Q: The target is ribosome-binding factor A from Planctomycetota, with this sequence: MPNRRQERMARVIKEAVSDIINNHLQDPRIEGFISVTEVKTEPDLKSAEVYISIMAENDIKQRLSYTAIQHAVGRIQALLGDYIESRYCPHLYLHLDERMKKTMETMRLIDEVSKEFKKESDTDSETESEEEEK

The starting minibinder is: DEESEEAKRRRREIKQRLLQQNEEAIEKFLDAVDKLEEALKNGSNPDELRKIIKEVLKQIKKYQRIQKEYEREFREPSQ

A model of the two together, with the target as the first chain:
Amino acid sequence: MPNRRQERMARVIKEAVSDIINNHLQDPRIEGFISVTEVKTEPDLKSAEVYISIMAENDIKQRLSYTAIQHAVGRIQALLGDYIESRYCPHLYLHLDERMKKTMETMRLIDEVSKEFKKESDTDSETESEEEEK
Amino acid sequence: DEESEEAKRRRREIKQRLLQQNEEAIEKFLDAVDKLEEALKNGSNPDELRKIIKEVLKQIKKYQRIQKEYEREFREPSQ
């Protein structure tokens, strides 16, 4: 379980990395709405795992944006030092959080299956047994 | 690009509010997804599944609306 220092540092890193990515990087490959979803600090506060979610137009643009952010991690880490009151800045390990993307794709498939249900119901059904108001 | 100090402060306040709302939306979205996964594993009845799916869709719409507002305010040239 994280202690009070880890939680405080994680919050600082979450806010700082979000601000840096959204406001202080000038790479045109960084596209989409980028959110820091989770930060896990090590107990010694020397490193942190940072999870980001990227909502982009398509998978290709998502990967380009993630790759660009990965290549900028040294810059992000340098700027992070301005947000931390300590002289030591934790080493950042960036990870892509794909949970929201995967869930949105699943919901799209569910919607498609729902349309097939309607199509099958409209085909040759004796509709007297379906007297729902909807 | 001649923003006054007051306009700059207002834009920063709006950005912070949207990012905070987005953080809450992501958390609720992921919570709804966890509930859906559990319901699918446990074979919940169709009425419960329907409610959980509606909740997930609701959170998706909230998340997408916040992202569109952010892009509209801060990524497009026009206000």

A: All structures and binding outcomes here are computed predictions, with no affinity measurements behind them.

Q: Would changing the binder's isoleucine 66 to valine be a predicted step backward?

A: No, a predicted step forward, and this variant becomes the parent sequence. The starting binder has no reliable docking position, whereas this one docks with Val66, in its second helix, against the target's Phe33. The shorter side chain may fit beside that ring more easily.

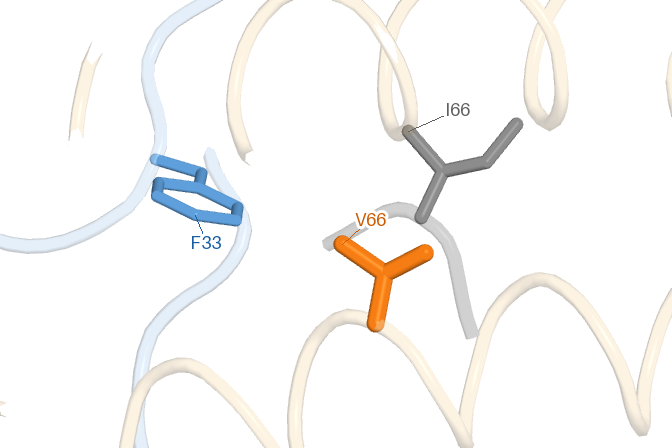
Isoleucine 66 to valine near the target's Phe33, with the old side chain in gray, the new one in orange and target residues in blue. Dashes in these pictures mark polar contacts in a single prediction; the text goes by what most predictions agree on, which may be fewer bonds.

Q: Is changing arginine 12 to methionine along with tyrosine 63 to alanine harmful or helpful?

A: Harmful, the prediction says, and the binder no longer docks convincingly. Arg12, in the first helix, has no lasting target contact, while Tyr63, in the second, rests on the target's Met55, Met100 and Met104. Losing that ring is the likelier cause, though the pair doesn't separate them.

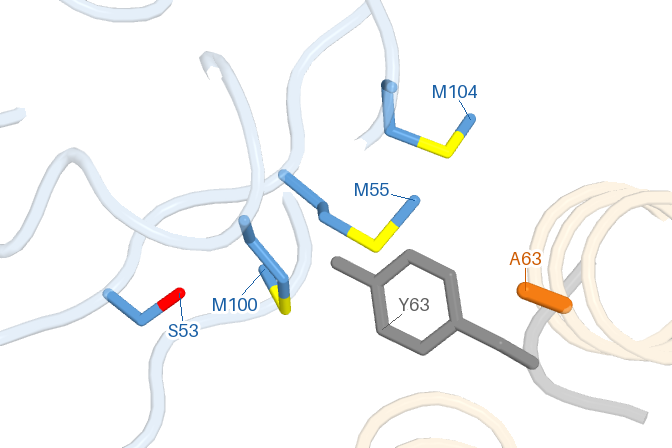
Tyrosine 63 to alanine, with the target's Met55, Met100 and Met104.

Q: Is the variant with asparagine 22 to glutamine and phenylalanine 29 to glutamine an upgrade or a downgrade?

A: A predicted downgrade, with no dependable binding arrangement. In the parent's first helix, Asn22 touches the target's Phe33 and hydrogen-bonds to Ser35, while Phe29 lies on the target's Met100, Thr103 and Met104. A longer amide could misplace the hydrogen bond, and a polar one suits methionines poorly. Either could be responsible.

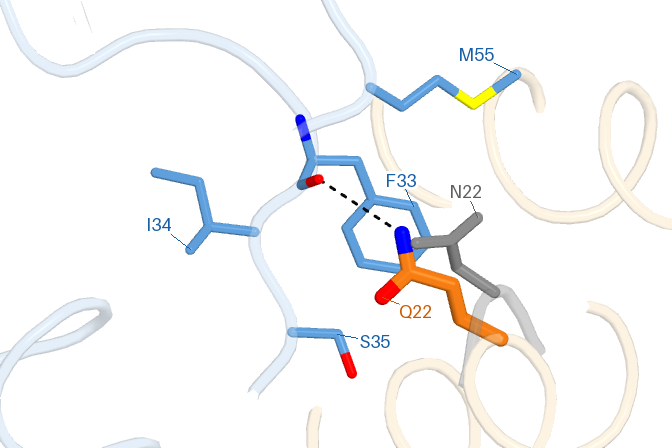
Asparagine 22 to glutamine, with the target's Phe33, Ile34 and Ser35.

Q: If phenylalanine 29 to lysine were the only change, would you expect a stronger or weaker binder?

A: Weaker, by prediction, and the docking becomes uncertain. Lysine puts a flexible, charged chain where a ring covers the target's Met100, Thr103 and Met104. That largely nonpolar patch probably offers little to compensate for burying a charge.

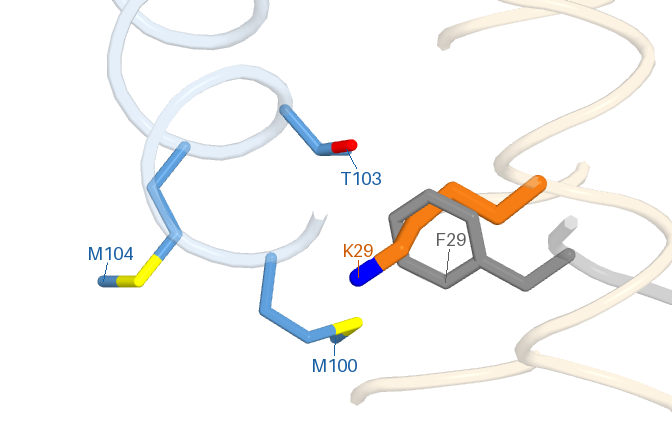
Phenylalanine 29 to lysine, with the target's Met100, Thr103 and Met104.

Q: Which better describes isoleucine 14 to aspartate: a stronger predicted binder than the parent sequence, or a weaker one?

A: Neither; it is predicted to bind equivalently, so the parent stays. This first-helix position makes no consistent target contact with either residue, which may explain the tolerance. Elsewhere, the binder's Lys15 settles on the target's Phe33 and its Tyr70 on Met55, without evident benefit.

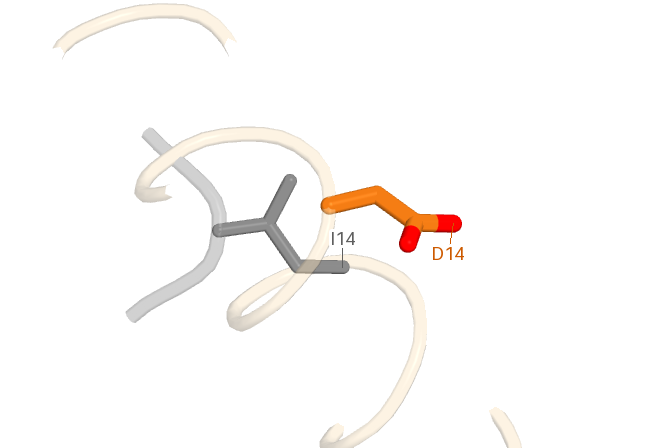
Isoleucine 14 to aspartate, with no target residue near enough to draw.

Q: What is the net effect of lysine 15 to histidine together with glutamine 67 to methionine?

A: A net loss in predicted binding, leaving no clear placement on the target. The parent's Lys15 only grazes the target's Asn22 and Phe33, and its Gln67, in the second helix, leans on Met55. These modest contacts don't explain the loss or show which change causes it.

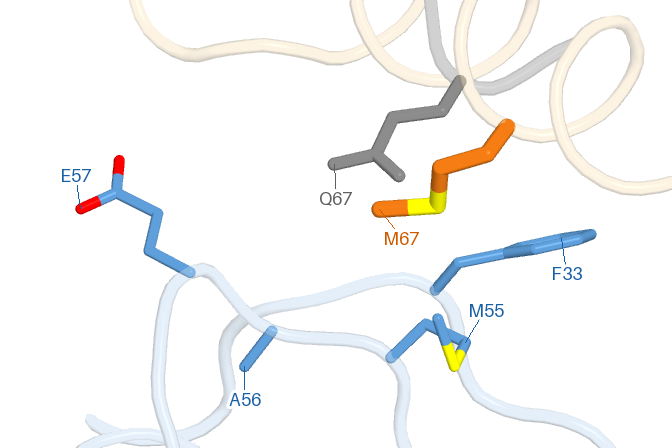
Glutamine 67 to methionine, with the target's Phe33, Met55 and Ala56.

Q: Would isoleucine 60 to alanine set this binder back?

A: Yes, predicted binding worsens and the docking loses definition. Ile60 reaches from the binder's second helix to the target's Met104 and Met107. Alanine's single methyl group probably leaves a gap between these nonpolar surfaces.

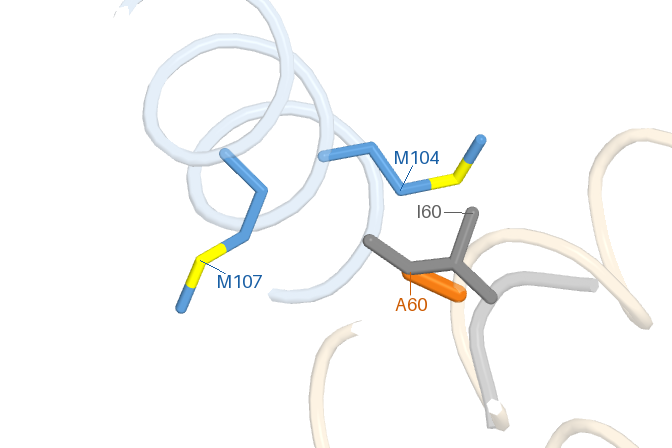
Isoleucine 60 to alanine, with the target's Met104 and Met107.

Q: Does tyrosine 63 to asparagine help or harm?

A: It apparently harms predicted binding, and no trustworthy complex emerges. A small polar amide seems unable to replace the ring's broad contact with the target's Met55, Met100 and Met104. This supports the suspicion about Tyr63 in the earlier alanine variant.

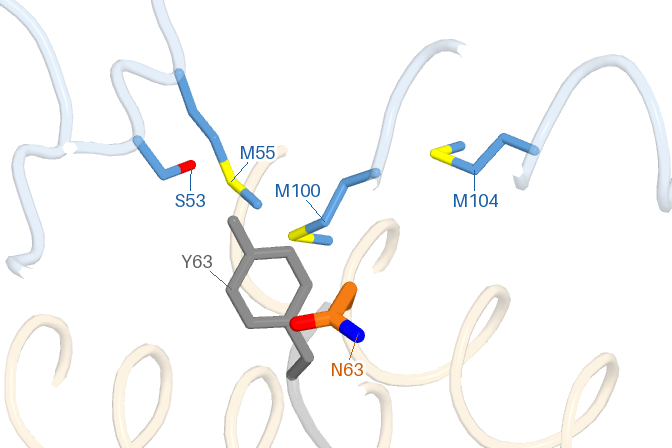
Tyrosine 63 to asparagine, with the target's Met55, Met100 and Met104.

Q: For binding to the target, is tyrosine 70 to arginine an upgrade or a downgrade?

A: A downgrade in the prediction, with the binder's position left in doubt. Tyr70, late in the second helix, sits against the target's Gly32 and Phe33. A flat aromatic ring probably suits that surface better than a long, charged chain.

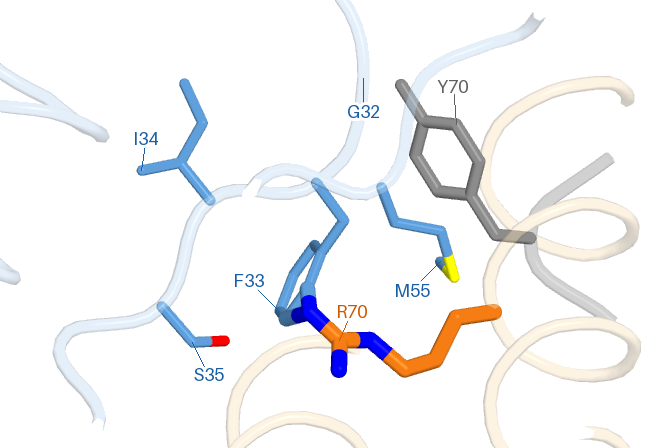
Tyrosine 70 to arginine, with the target's Gly32, Phe33 and Met55.

Q: With leucine 57 to arginine, would you call the result stronger or weaker?

A: Stronger, as modelled, and it becomes the parent sequence. Leu57, in the second helix, touches the target's Met107, whereas arginine reaches Asp111 and forms a salt bridge. Pairing opposite charges at the edge of the methionine patch plausibly explains the gain. The binder's Lys15 also picks up the target's Phe33, and its Tyr70 picks up Met55.

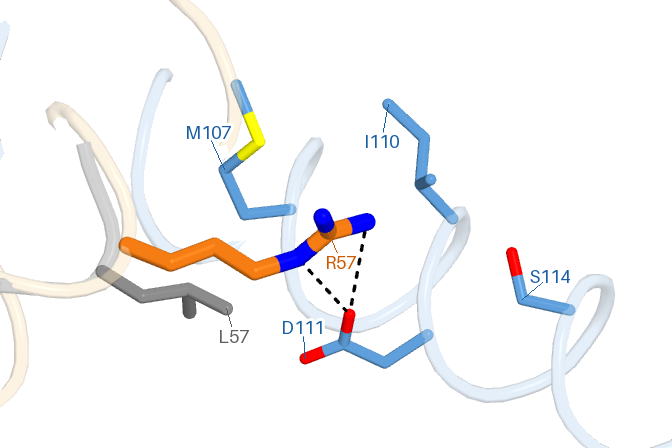
Leucine 57 to arginine, with the target's Met107, Ile110 and Asp111.

Q: Does leucine 19 to isoleucine with glutamine 67 to methionine bind more strongly than the parent sequence, or more weakly?

A: Neither; predicted binding is equivalent, and the parent is kept. Binder position 19, in the first helix, trades the target's Phe33 for its Asn22, while position 67 stays on Met55. Other gains and losses may cancel: the binder's Gln16 gains a hydrogen bond to the target's Asn23, for example, while its Lys15 leaves Phe33.

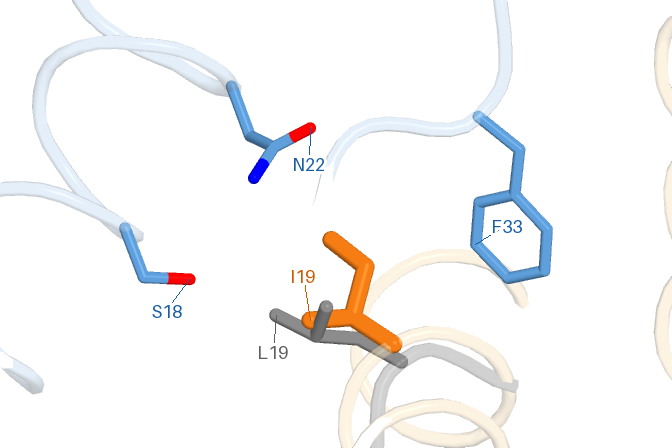
Leucine 19 to isoleucine, with the old binder laid onto the new pose beside the target's Ser18, Asn22 and Phe33.

Q: What is the net effect of altering valine 56 to leucine?

A: A predicted net loss. Both residues reach the target's Met107 from the second helix, but with leucine the binder shifts. Its Val66 gains contact with the target's Phe33, while its Lys15 and Leu18 lose that ring and its Leu30 loses Thr37. The extra bulk may push the binder out of register.

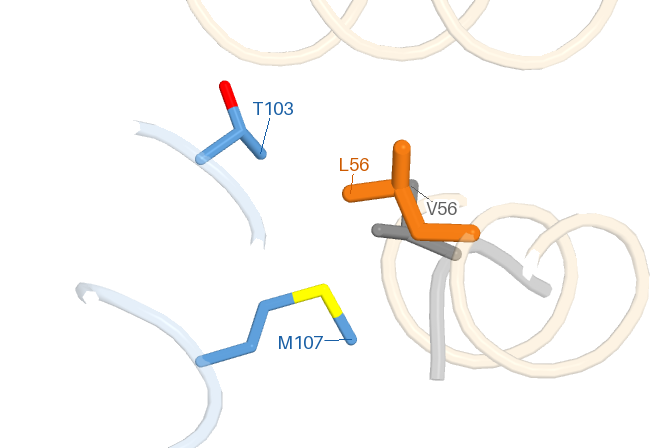
Valine 56 to leucine, with the target's Thr103 and Met107.

Q: Would phenylalanine 29 to tryptophan plus isoleucine 60 to phenylalanine be a step backward?

A: Yes, predicted binding worsens, and the complex is no longer well defined. The parent's Phe29 and Ile60 both touch the target's Met104, with Phe29 also on Met100 and Thr103, and Ile60 on Met107. Enlarging both may crowd the patch, though neither change can be singled out.

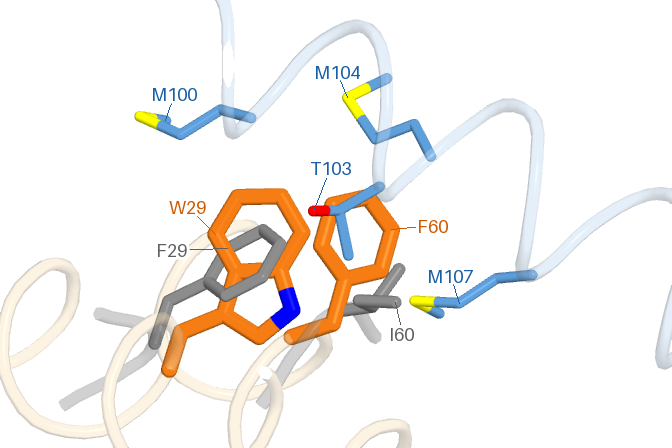
Phenylalanine 29 to tryptophan and isoleucine 60 to phenylalanine, with the target's Met100, Thr103, Met104 and Met107.

Q: Is phenylalanine 29 to leucine with tyrosine 70 to leucine harmful or helpful?

A: Very harmful, according to the prediction, with no credible docking left. The binder gives up one ring on the target's Met100, Thr103 and Met104, and another on Phe33, Met55 and Ala56. Leucine is nonpolar too, so size and shape probably matter at one or both sites.

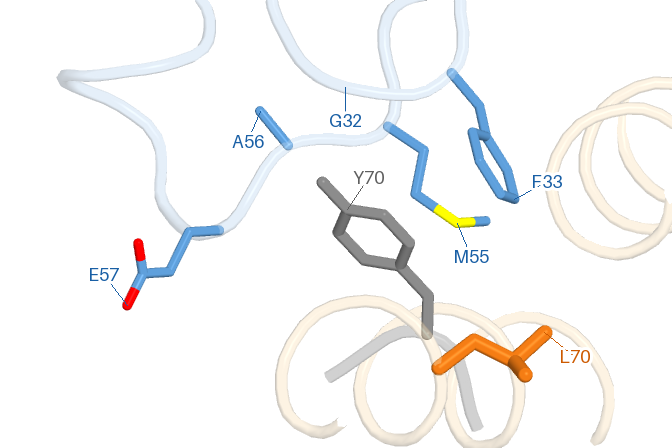
Tyrosine 70 to leucine, with the variant laid onto the earlier design's pose beside the target's Phe33, Met55 and Ala56.

Q: Is phenylalanine 29 to tryptophan with leucine 30 to isoleucine an upgrade or a downgrade?

A: A predicted downgrade, although it still docks. Trp29 keeps the contacts of Phe29, but where the binder's Leu30 touches the target's Thr37, Arg99 and Met100, isoleucine keeps only Arg99. Other contacts rearrange, including a new salt bridge from the binder's Glu27 to the target's Lys14. Poorer packing at position 30 is a plausible cause, but tryptophan may contribute.

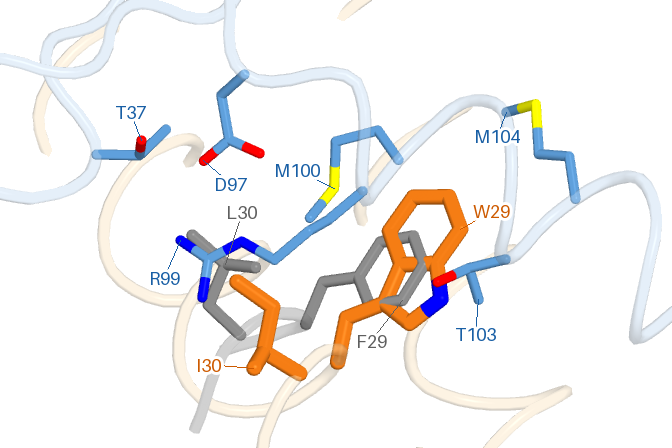
Phenylalanine 29 to tryptophan and leucine 30 to isoleucine, with the target's Thr37, Arg99, Met100 and Met104.

Q: If lysine 15 to asparagine and isoleucine 26 to threonine were made, would the binder be stronger or weaker?

A: Much stronger in the prediction, and this becomes the parent sequence. Position 15 trades contact with the target's Phe33 for a hydrogen bond to Asn23. Thr26, also in the first helix, keeps isoleucine's contacts with the target's Thr37 and Met100 and adds a hydrogen bond to Ser35.

The binder shifts, too: its Leu18 and Leu19 leave the target's Phe33, its Asn22 hydrogen-bonds to the backbone of Ile34, and its Glu23 lands near the like-charged Glu15. A better polar match to the target's strand may drive the gain, but the two changes share the credit.

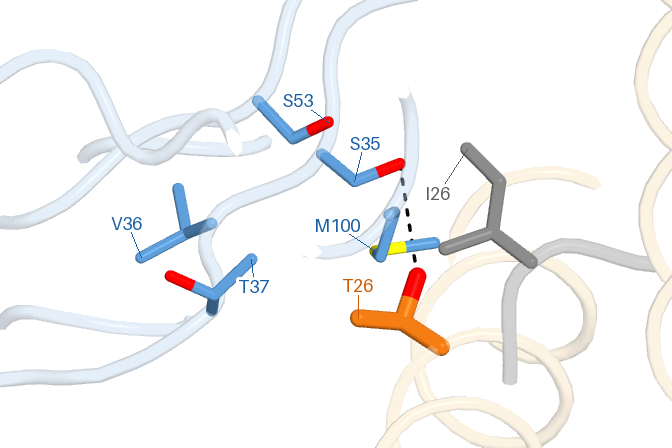
Isoleucine 26 to threonine, with the target's Ser35, Thr37 and Met100.

Q: Which describes leucine 19 to isoleucine with glutamate 23 to leucine: stronger than the parent sequence, or weaker?

A: A stronger predicted binder, and the new parent sequence. Position 19 touches the target's Asp19 either way. One turn along the first helix, Leu23 lies against the target's Lys14 and Glu15, where glutamate brings two negative charges together. Removing that repulsion is the likelier explanation, though it isn't tested alone.

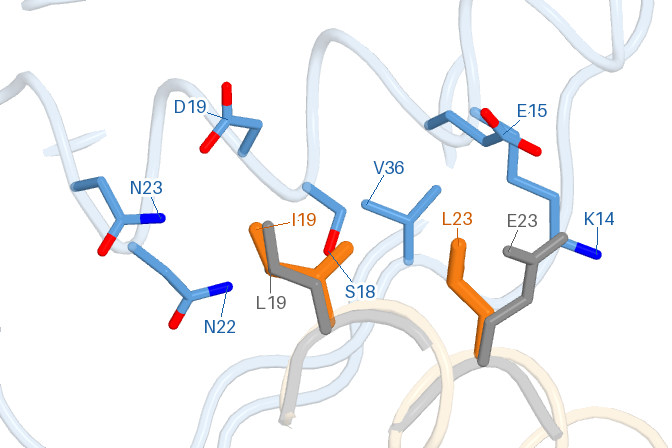
Glutamate 23 to leucine and leucine 19 to isoleucine, with the target's Lys14, Glu15 and Asp19.

Q: What is the net effect of glutamine 20 to lysine and lysine 35 to arginine?

A: No net effect is predicted, so the parent stands. The binder's Gln20 just brushes the target's Glu15, and lysine forms no lasting contact there despite its opposite charge. Position 35, also in the first helix, has no persistent target contact with either residue.

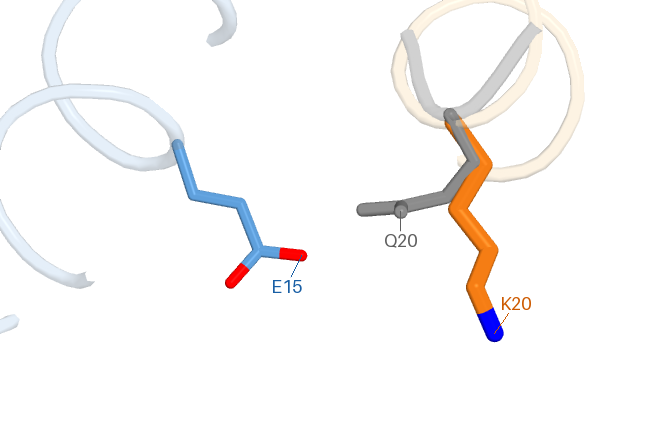
Glutamine 20 to lysine, with the target's Glu15.

Q: Would asparagine 15 to lysine with glutamine 67 to methionine be a step backward?

A: No, the prediction is more like standing still, and the parent remains. Lys15 replaces the hydrogen bond to the target's Asn23 with one to the backbone of its Asn22. Met67 keeps glutamine's contact with the target's Phe33 and adds Met55. Tolerating lysine again hints that Thr26 matters more in the earlier large gain, unless Met67 masks a loss.

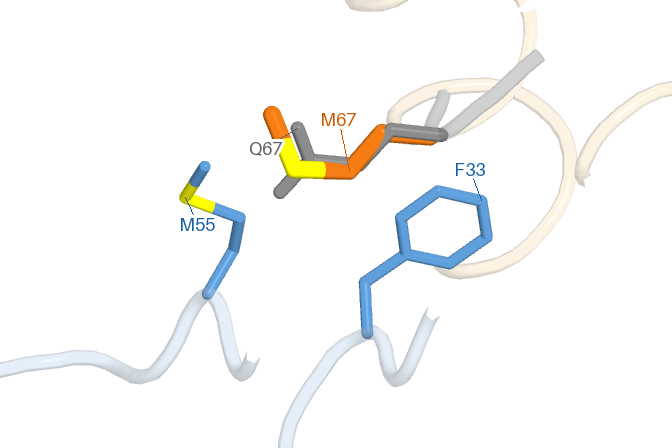
Glutamine 67 to methionine, with the target's Phe33 and Met55.

Q: Which design comes out best overall?

A: The current parent sequence, carrying Asn15, Ile19, Leu23, Thr26, Arg57 and Val66. It has a confidently modelled interface and is predicted to bind far better than the start: DEESEEAKRRRREINQRLIQQNLEATEKFLDAVDKLEEALKNGSNPDELRKIIKEVRKQIKKYQRVQKEYEREFREPSQ

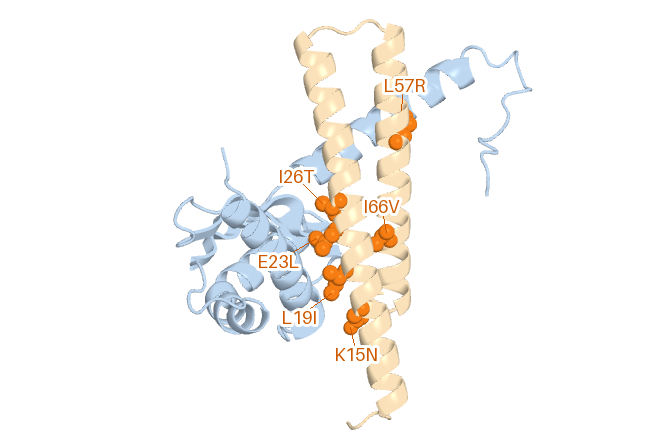
The whole final complex, with the target in pale blue, the binder in pale orange and side chains that differ from the start as orange spheres.

Q: What does this target want from a binder?

A: The predictions favor well-fitted nonpolar side chains over the target's Met100, Met104 and Met107: aromatic Phe29 and Tyr63, branched Ile60 and compact Val56, with Leu30 alongside. At the target's Phe33, they favor the ring of Tyr70, and valine over isoleucine at binder position 66, although Val66's own contact doesn't persist.

Around that core they favor matched polar groups. The binder's Asn22, Thr26 and Tyr63 all hydrogen-bond to the target's Ser35, while its Arg57 pairs with Asp111 and its Asp34 with Arg99. An uncharged residue at binder position 23 appears to suit the target's Glu15, and positions 14, 20 and 35 seem tolerant.

They disfavor charge at binder positions 29 and 70, small replacements at 60 and 63, and extra bulk at 56. Every variant that replaces Phe29 is predicted to bind worse, even when the replacement is nonpolar, though most of those carry a second change.